The target is a bacterial globin family profile domain-containing protein.

Target sequence: MYRKKARAKSWDDKVRIVNDSFLRCINDKFFSRYFYKNLFFLKPNLEDYFKNTDMEHQEKAIMNGLKFLLGFLDGKDANSRSQIVRIAQTHGHLALNIHPHSYYYWIEAIVMTAKKCDPEWFDDLEYYWREVVSFPVSFIISNYYVKHPK

Starting minibinder sequence: MTELEKKIRKSLKHQEKNKDLSLEEQLEKYYKFFKKNGPLIPYNEEEEKVYKKVAKELGIPLN

Computed backbone of the complex, before any changes:
């Protein structure tokens, strides 16, 4: 019997659900490695941006970035605000200089990885993940398009 | 006007209104806006075309 899936949860509920999912995901020590595998599978030419990069550092950076993001959205970590601002400042016109279309693949790679790593995955969780991680992407892209410092 | 255009117009007006605030203030105001209105930044080529079109109509410079 196919159950109708509830997508009309409150934002605070979605944030809590994704936070819980992330906490389960980080028990898998290969989470960040799977993320980059998935990212380069979805968009292979993104790998060129990382060819001169220490990937061990990048794996730690994605884990810290997700931690700060979810901490900010949850409202329980005052330190996360300053870290989100720093990320937006460094990405808008940036060390990576990544066109906003590339963040679509970033979101999809996150969702693919969380689905692989979360032992309590359920179908609606992919939509909650997409909605929740779209906030920082939307903010970073907004800073990329509207503000044009060099 | 499509619902996508309406959402993008509202988002661009919000961003333009707040562009001179500190980035921390912009983050807090954008989070309140985002919670009410959902994700409104382009994720694909079709949505990006609408975003650029509406920005031009509103006279909002983009990078």
């Amino acid at each position: 019997m196919y159950r109708k899936k509830a997508r009309a949860k409150s934002w605070d509920d979605k944030v809590r659900i994704v936070n819980d999912s992330f906490l389960r995901c980080i028990n898998d020590k290969f989470f960040s490695r799977y993320f980059y595998k998935n990212l380069f599978f979805l968009k292979p030419n993104l790998e060129d941006y990382f060819k001169n990069t220490d990937m061990e550092h990048q794996e730690k950076a994605i884990m810290n970035g997700l931690k700060f993001l979810l901490g900010f959205l949850d409202g329980k970590d005052a330190n996360s605000r300053s870290q989100i601002v720093r990320i937006a400042q460094t990405h808008g016109h940036l060390a990576l200089n990544i066109h906003p279309h590339s963040y679509y693949y970033w979101i999809e790679a996150i969702v693919m990885t969380a689905k692989k790593c979360d032992p309590e995955w359920f179908d609606d969780l992919e939509y909650y993940w997409r909605e929740v991680v779209s906030f920082p992407v939307s903010f970073i892209i907004s800073n990329y398009y509207v503000k044009h410092p060099k | 006007m499509t619902e996508l255009e309406k959402k993008i117009r509202k988002s661009l007006k919000h961003q333009e209104k707040n562009k001179d605030l500190s980035l921390e203030e912009q983050l807090e105001k954008y989070y309140k806006f985002f919670k009410k209105n959902g994700p409104l930044i382009p994720y694909n080529e079709e949505e990006e075309k609408v975003y650029k079109k509406v920005a031009k109509e509103l006279g909002i410079p983009l990078n």

All structures and binding effects described here are computed predictions, not experimental measurements.

Q: What happens to binding in the binder mutant with Q15Y, L23V and Y51W?

A: It is predicted to go down, so the starting design remains the current lead. Each new side chain keeps its predecessor's partners, including target Val85, Gln89 and Phe139 for binder Val23. Elsewhere, however, binder Leu27 loses target Phe135 and binder Tyr31 loses target Trp11, suggesting that the binder's second helix sits less snugly.

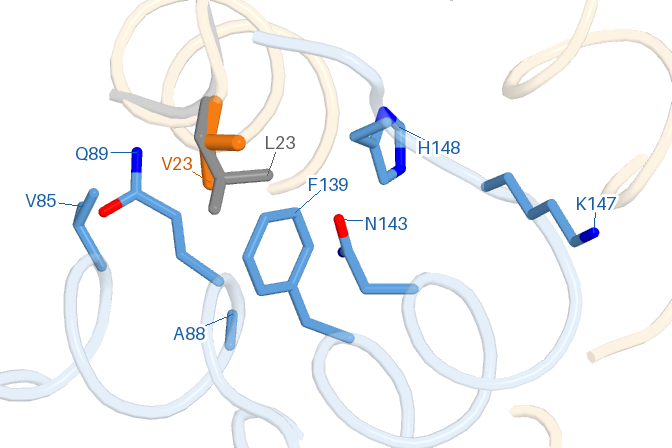
Close-up of L23V, with the old side chain gray, the new one orange, and target residues including Val85, Gln89 and Phe139 blue. In every panel, a dashed line is a polar contact in that particular model; the text counts only contacts that most of the models share.

Q: How do Y31G and N63Y alter the way the binder recognises the target?

A: Predicted recognition improves, and both changes enter the current lead. Binder Tyr63 lays its ring against target Leu94 and Lys147 while keeping a backbone hydrogen bond to target Tyr145, and binder Asp20 gains a salt bridge to target Lys150. Binder Gly31 gives up the tyrosine's contacts with target Trp11, Phe72 and Leu73, so the gains plausibly outweigh a loss there, though neither change is tested alone.

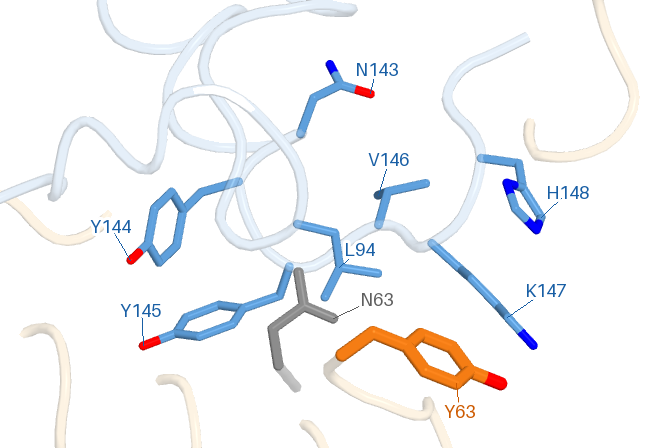
N63Y beside target Leu94, Tyr145 and Lys147.

Q: Give a verdict on L23W with P61G: tighter, looser, or same binding?

A: Much looser, by prediction, and neither is kept. Binder Trp23 trades target Gln89 for Asn143 and His148, while neighbouring binder Glu24 loses target Arg81. Binder Gly61 adds a backbone hydrogen bond to target Tyr145, but tryptophan's bulk or glycine's flexibility may cost more than that returns.

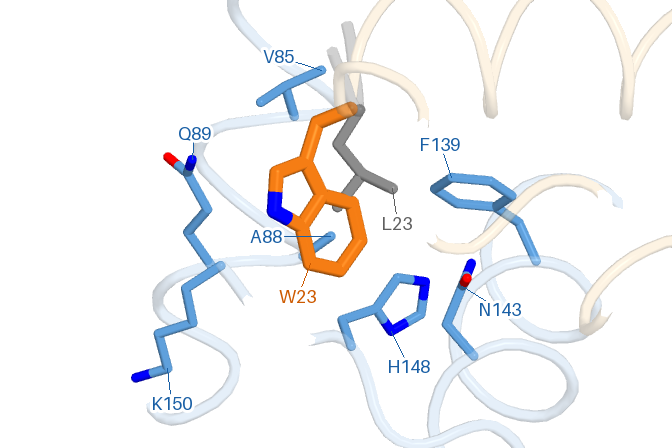
L23W among target Val85, Phe139, Asn143 and His148.

Q: Verdict on E24Q with P39Y?

A: Strongly detrimental in the model, which cannot place this mutant reliably. In the current lead, binder Glu24 rests against target Arg81 and Val85, and binder Pro39 grazes target Ser134. Removing a negative charge near arginine, or a proline that shapes the loop, could be responsible.

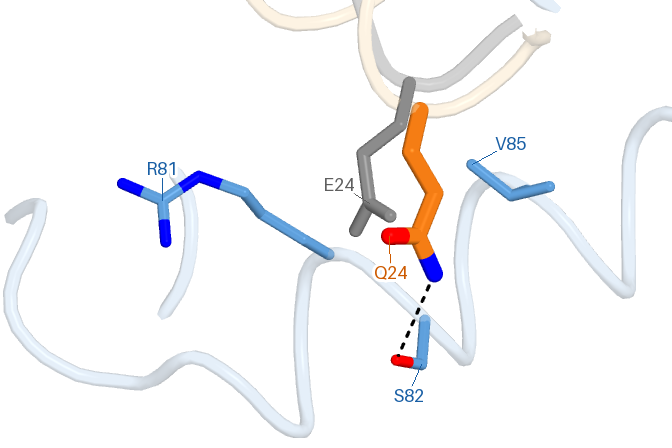
E24Q with target Arg81, Ser82 and Val85.

Q: What happens to binding with L23M, Y30M and Y63N?

A: It is expected to fall sharply. Binder Met23 keeps leucine's partners and adds target His148. But binder Met30 retains only target Phe139, losing Phe135 and the hydrogen bond to Ser138, and binder Asn63 lacks the ring that covered target Leu94 and Lys147. Lost aromatic surface is a plausible cause.

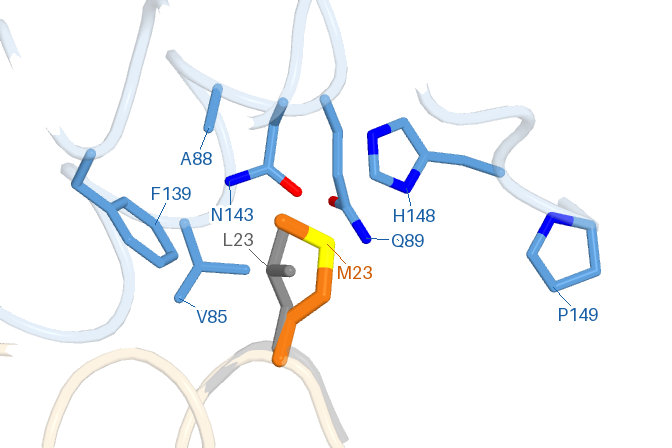
L23M near target Val85, Gln89, Phe139 and His148.

Q: How do just L23M and Y63N alter recognition?

A: Modelled recognition again worsens greatly, so the drop does not require Y30M. Binder Met23 still meets target Val85, Gln89 and Phe139, whereas binder Asn63 loses target Leu94 and the backbone hydrogen bond to His93. Binder Gln15 also leaves target Ser142. The contacts cast more suspicion on Y63N without isolating it.

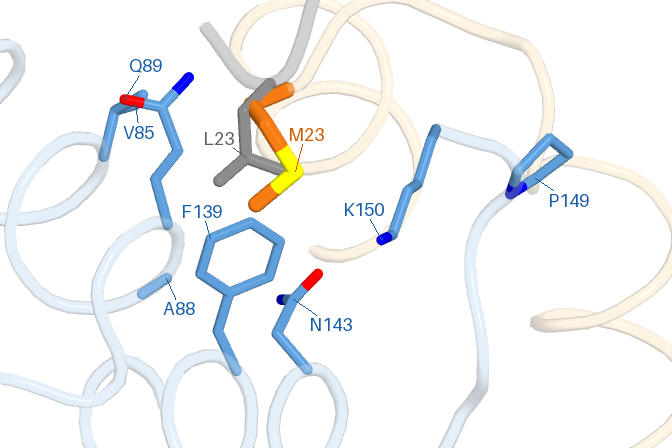
L23M beside target Val85, Gln89, Phe139 and Asn143.

Q: Is binding tighter, looser or the same with P42L and L62F?

A: Far looser, the model predicts. Binder Leu42 presses on target Pro100, His101 and Ile141, where proline made only light contact, and binder Phe62 keeps leucine's partner, target Tyr145. The binder shifts, however, and its Tyr43 loses target Ile141. Proline's rigidity may matter more here than a larger side chain.

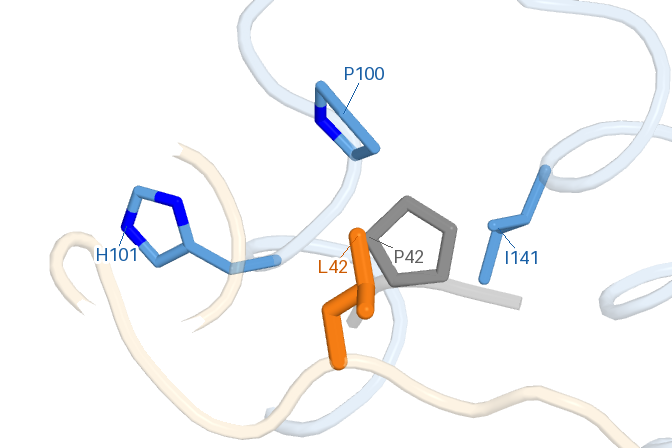
P42L with target Pro100, His101 and Ile141, the old binder laid onto the new pose.

Q: Verdict on Y30F, I41W and Y43F?

A: Detrimental, as computed. Binder Phe30 keeps the ring contacts but has no hydroxyl to bond with target Ser138. Binder Trp41 adds target Ser142, while binder Phe43 loses tyrosine's hydrogen bonds to target Tyr104 and Ser134 and its contact with Ile141. Extra bulk apparently fails to replace those interactions.

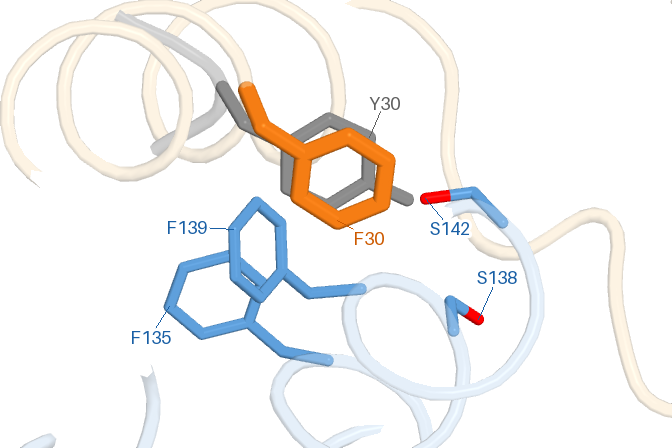
Y30F among target Phe135, Ser138, Phe139 and Ser142.

Q: What happens to binding in the Q15R, L23I and K35R mutant?

A: Predicted binding drops steeply, and no dependable bound arrangement emerges. In the current lead, binder Gln15 bonds to the backbone of target Ser142, binder Leu23 covers target Val85 and Phe139, and binder Lys35 lies against target Trp11. There are no reliable new contacts to show which change is at fault.

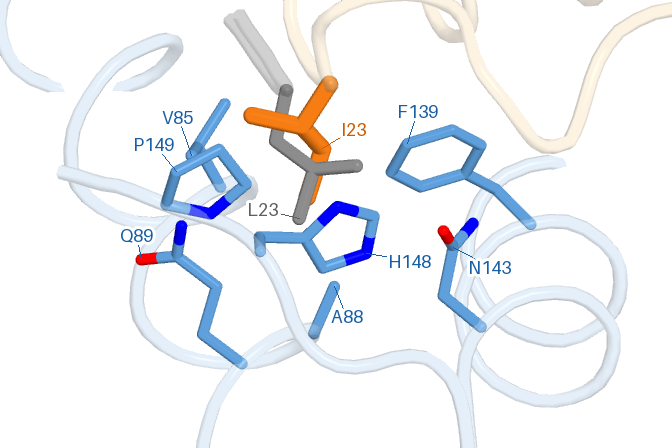
L23I with target Val85, Gln89 and Phe139.

Q: How do K19E and E45Y alter recognition of the target?

A: Recognition is predicted to worsen markedly. Binder position 19 goes from grazing target Lys150 to contacting Pro149. Binder Tyr45 only brushes target His101, which the glutamate held through packing and a backbone hydrogen bond, and binder Tyr63 loses its bond to target His93. These polar losses may explain the decline.

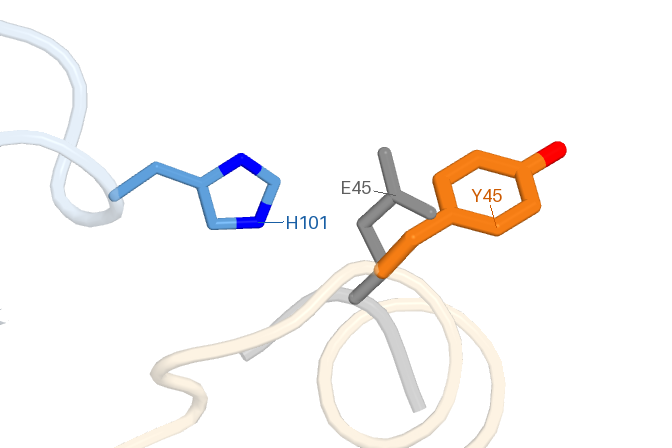
E45Y beside target His101.

Q: Give a verdict on N44S with L62M: tighter, looser, or same binding?

A: Much looser in the prediction. Binder Asn44 lies against target Tyr104 and bonds to it through the backbone, whereas the shorter serine hardly reaches it. Binder Met62 keeps leucine's contact with target Tyr145, so the weakened loop contact is the more visible candidate, although binder Glu24 also loses target Arg81.

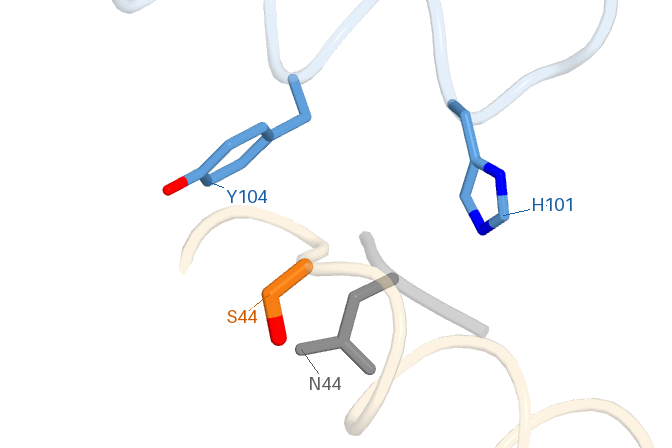
N44S near target His101 and Tyr104.

Q: Verdict on L21Q, L27N and E48Y?

A: Severely detrimental by prediction, with no trustworthy placement of the binder. In the current lead, binder Leu21 is peripheral, but binder Leu27 nestles among target Phe72, Arg81, Ile84, Phe135 and Phe139. Polar asparagine probably suits that largely oily pocket poorly. Replacing binder Glu48 also endangers hydrogen bonds to target His99 and Tyr145.

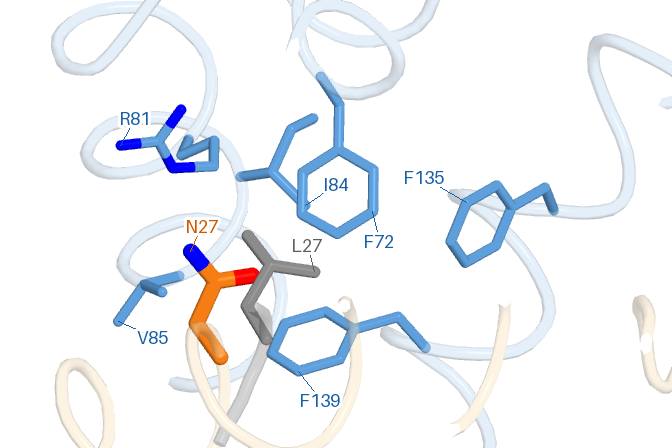
L27N among target Phe72, Ile84, Phe135 and Phe139.

Q: What happens to binding with L23M, G31Y and N44D?

A: It is predicted to rise greatly, and all three changes join the current lead. Where glycine scarcely reached the target, binder Tyr31 again meets target Trp11, Phe72, Leu73 and Phe135 and hydrogen-bonds to Trp11. Nearby, binder Glu28 regains target Phe72 and Arg81. Binder Met23 exchanges target Gln89 for His148, and binder Asp44 exchanges target Tyr104 for His101.

Refilling the aromatic pocket is the likeliest benefit, though it is not isolated. The salt bridge from binder Asp20 to target Lys150 disappears, as in many poorer mutants, so it seems dispensable.

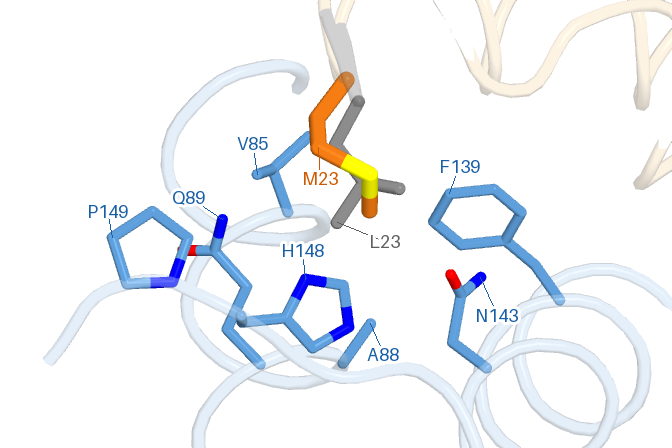
L23M with target Val85, Phe139 and His148.

Q: How do L40N and L62F alter the way the binder recognises the target?

A: Computed recognition worsens substantially, and the current lead stands. Binder Leu40 covers target Ile141 and Ser142 and bonds through its backbone to Ser138; asparagine keeps only a faint touch on the last. Binder Pro42 also loses target Tyr103 and Tyr104. Since binder Phe62 still meets target Tyr145, the contacts suggest an unseated central loop.

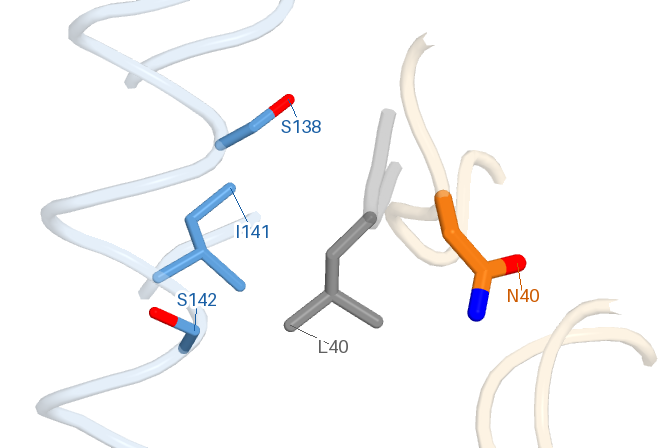
L40N beside target Ser138, Ile141 and Ser142.

Q: Tighter, looser or the same with L27N and E45M?

A: Far looser, as modelled, and the binder's position is again uncertain. Binder Glu45 only skims target His99 in the current lead, while binder Leu27 fills the hydrophobic pocket. Both mutants carrying L27N behave alike, strengthening the inference that this pocket needs a nonpolar side chain.

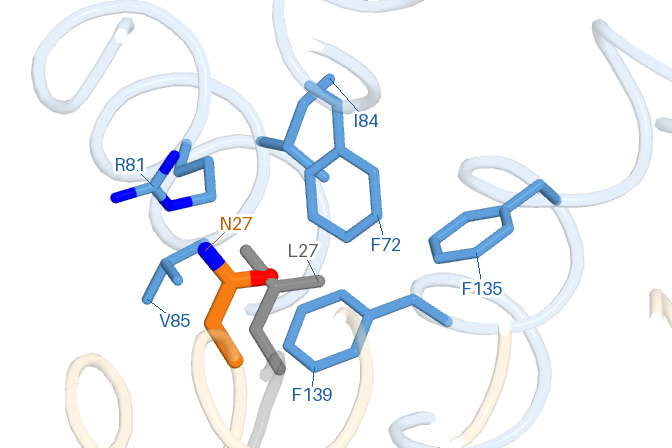
L27N with target Phe72, Arg81, Ile84, Phe135 and Phe139.

Q: Verdict on D44N, E45D and L62F?

A: Predicted to be highly detrimental. Binder Asn44 has less contact with target His101 than aspartate did, binder Asp45 remains marginal, and binder Phe62 stays on target Tyr145. Binder Leu40 loses target Ile141 and Ser142, hinting that small changes disturb the whole loop. However, every mutant containing L62F fares badly, so it may carry a cost the contacts do not explain.

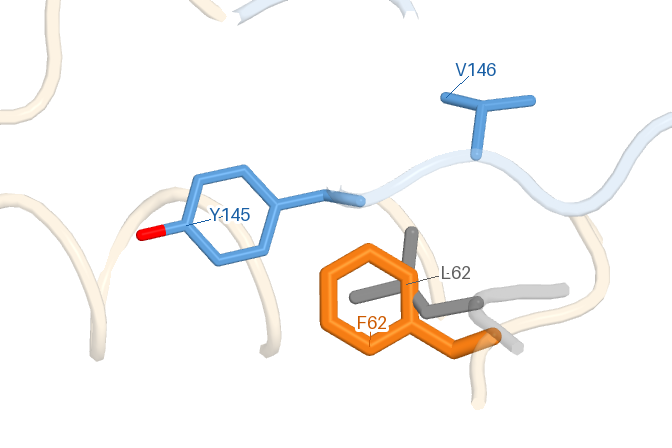
L62F near target Tyr145 and Val146.

Q: What happens to binding in the L40S and P42S mutant?

A: It is expected to go down, and neither change is kept. Binder Ser40 gives up target Ile141 and Ser142. Binder Ser42 hydrogen-bonds to target Tyr104 but forfeits proline's packing against target Tyr103, Tyr104 and Ile141, while binder Tyr43 and Asp44 lose their hold on target His101. The new bond seems a poor exchange for nonpolar contact and loop shape.

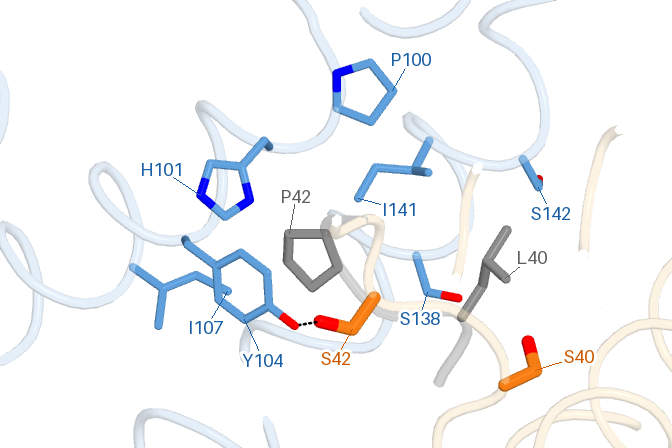
P42S and L40S with target His101, Tyr104, Ser138 and Ile141.

Q: Which design comes out best overall?

A: The one differing from the start by L23M, N44D and N63Y, with binder Tyr31 removed and later restored. It is predicted to bind far better than the starting design, and its interface is modelled with confidence.

Final sequence: MTELEKKIRKSLKHQEKNKDLSMEEQLEKYYKFFKKNGPLIPYDEEEEKVYKKVAKELGIPLY

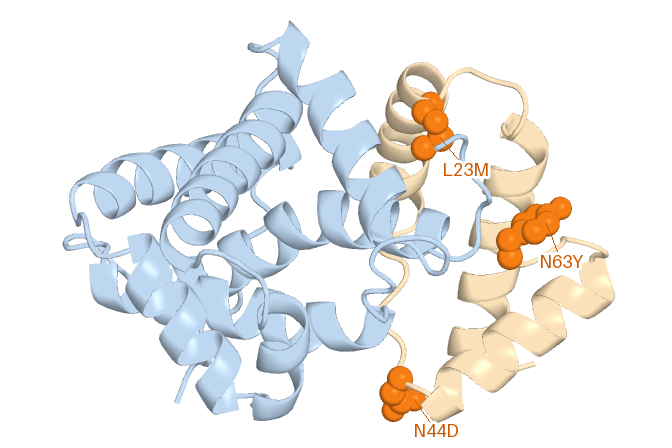
The whole final complex, with the target pale blue, the binder pale orange, and side chains that differ from the start as orange spheres.

Q: What does this target want from a binder?

A: The predictions favor a hydrophobic face on the binder's second helix: aliphatic Leu27 among target Phe72, Ile84, Phe135 and Phe139, aromatic binder Tyr31 and Phe34 against target Trp11 and Phe135, and binder Tyr30 offering a ring and a hydroxyl to target Ser138. Leucine or methionine suits binder position 23, and glutamates at binder positions 24 and 28 complement target Arg81.

In the central loop, they favor binder Leu40 and Pro42 over target Ile141, with binder Asp44 beside target His101. Further along, binder Glu48 supplies hydrogen bonds to target His99 and Tyr145, binder Tyr51 and Leu62 flank that tyrosine, and binder Tyr63 extends a ring to target Leu94 and Lys147.

The predictions discourage polar replacements at binder positions 27, 40 and 42, loss of the tyrosines at 30 and 63, and phenylalanine or methionine at 62. Because every mutant combines changes, each of these preferences remains an inference.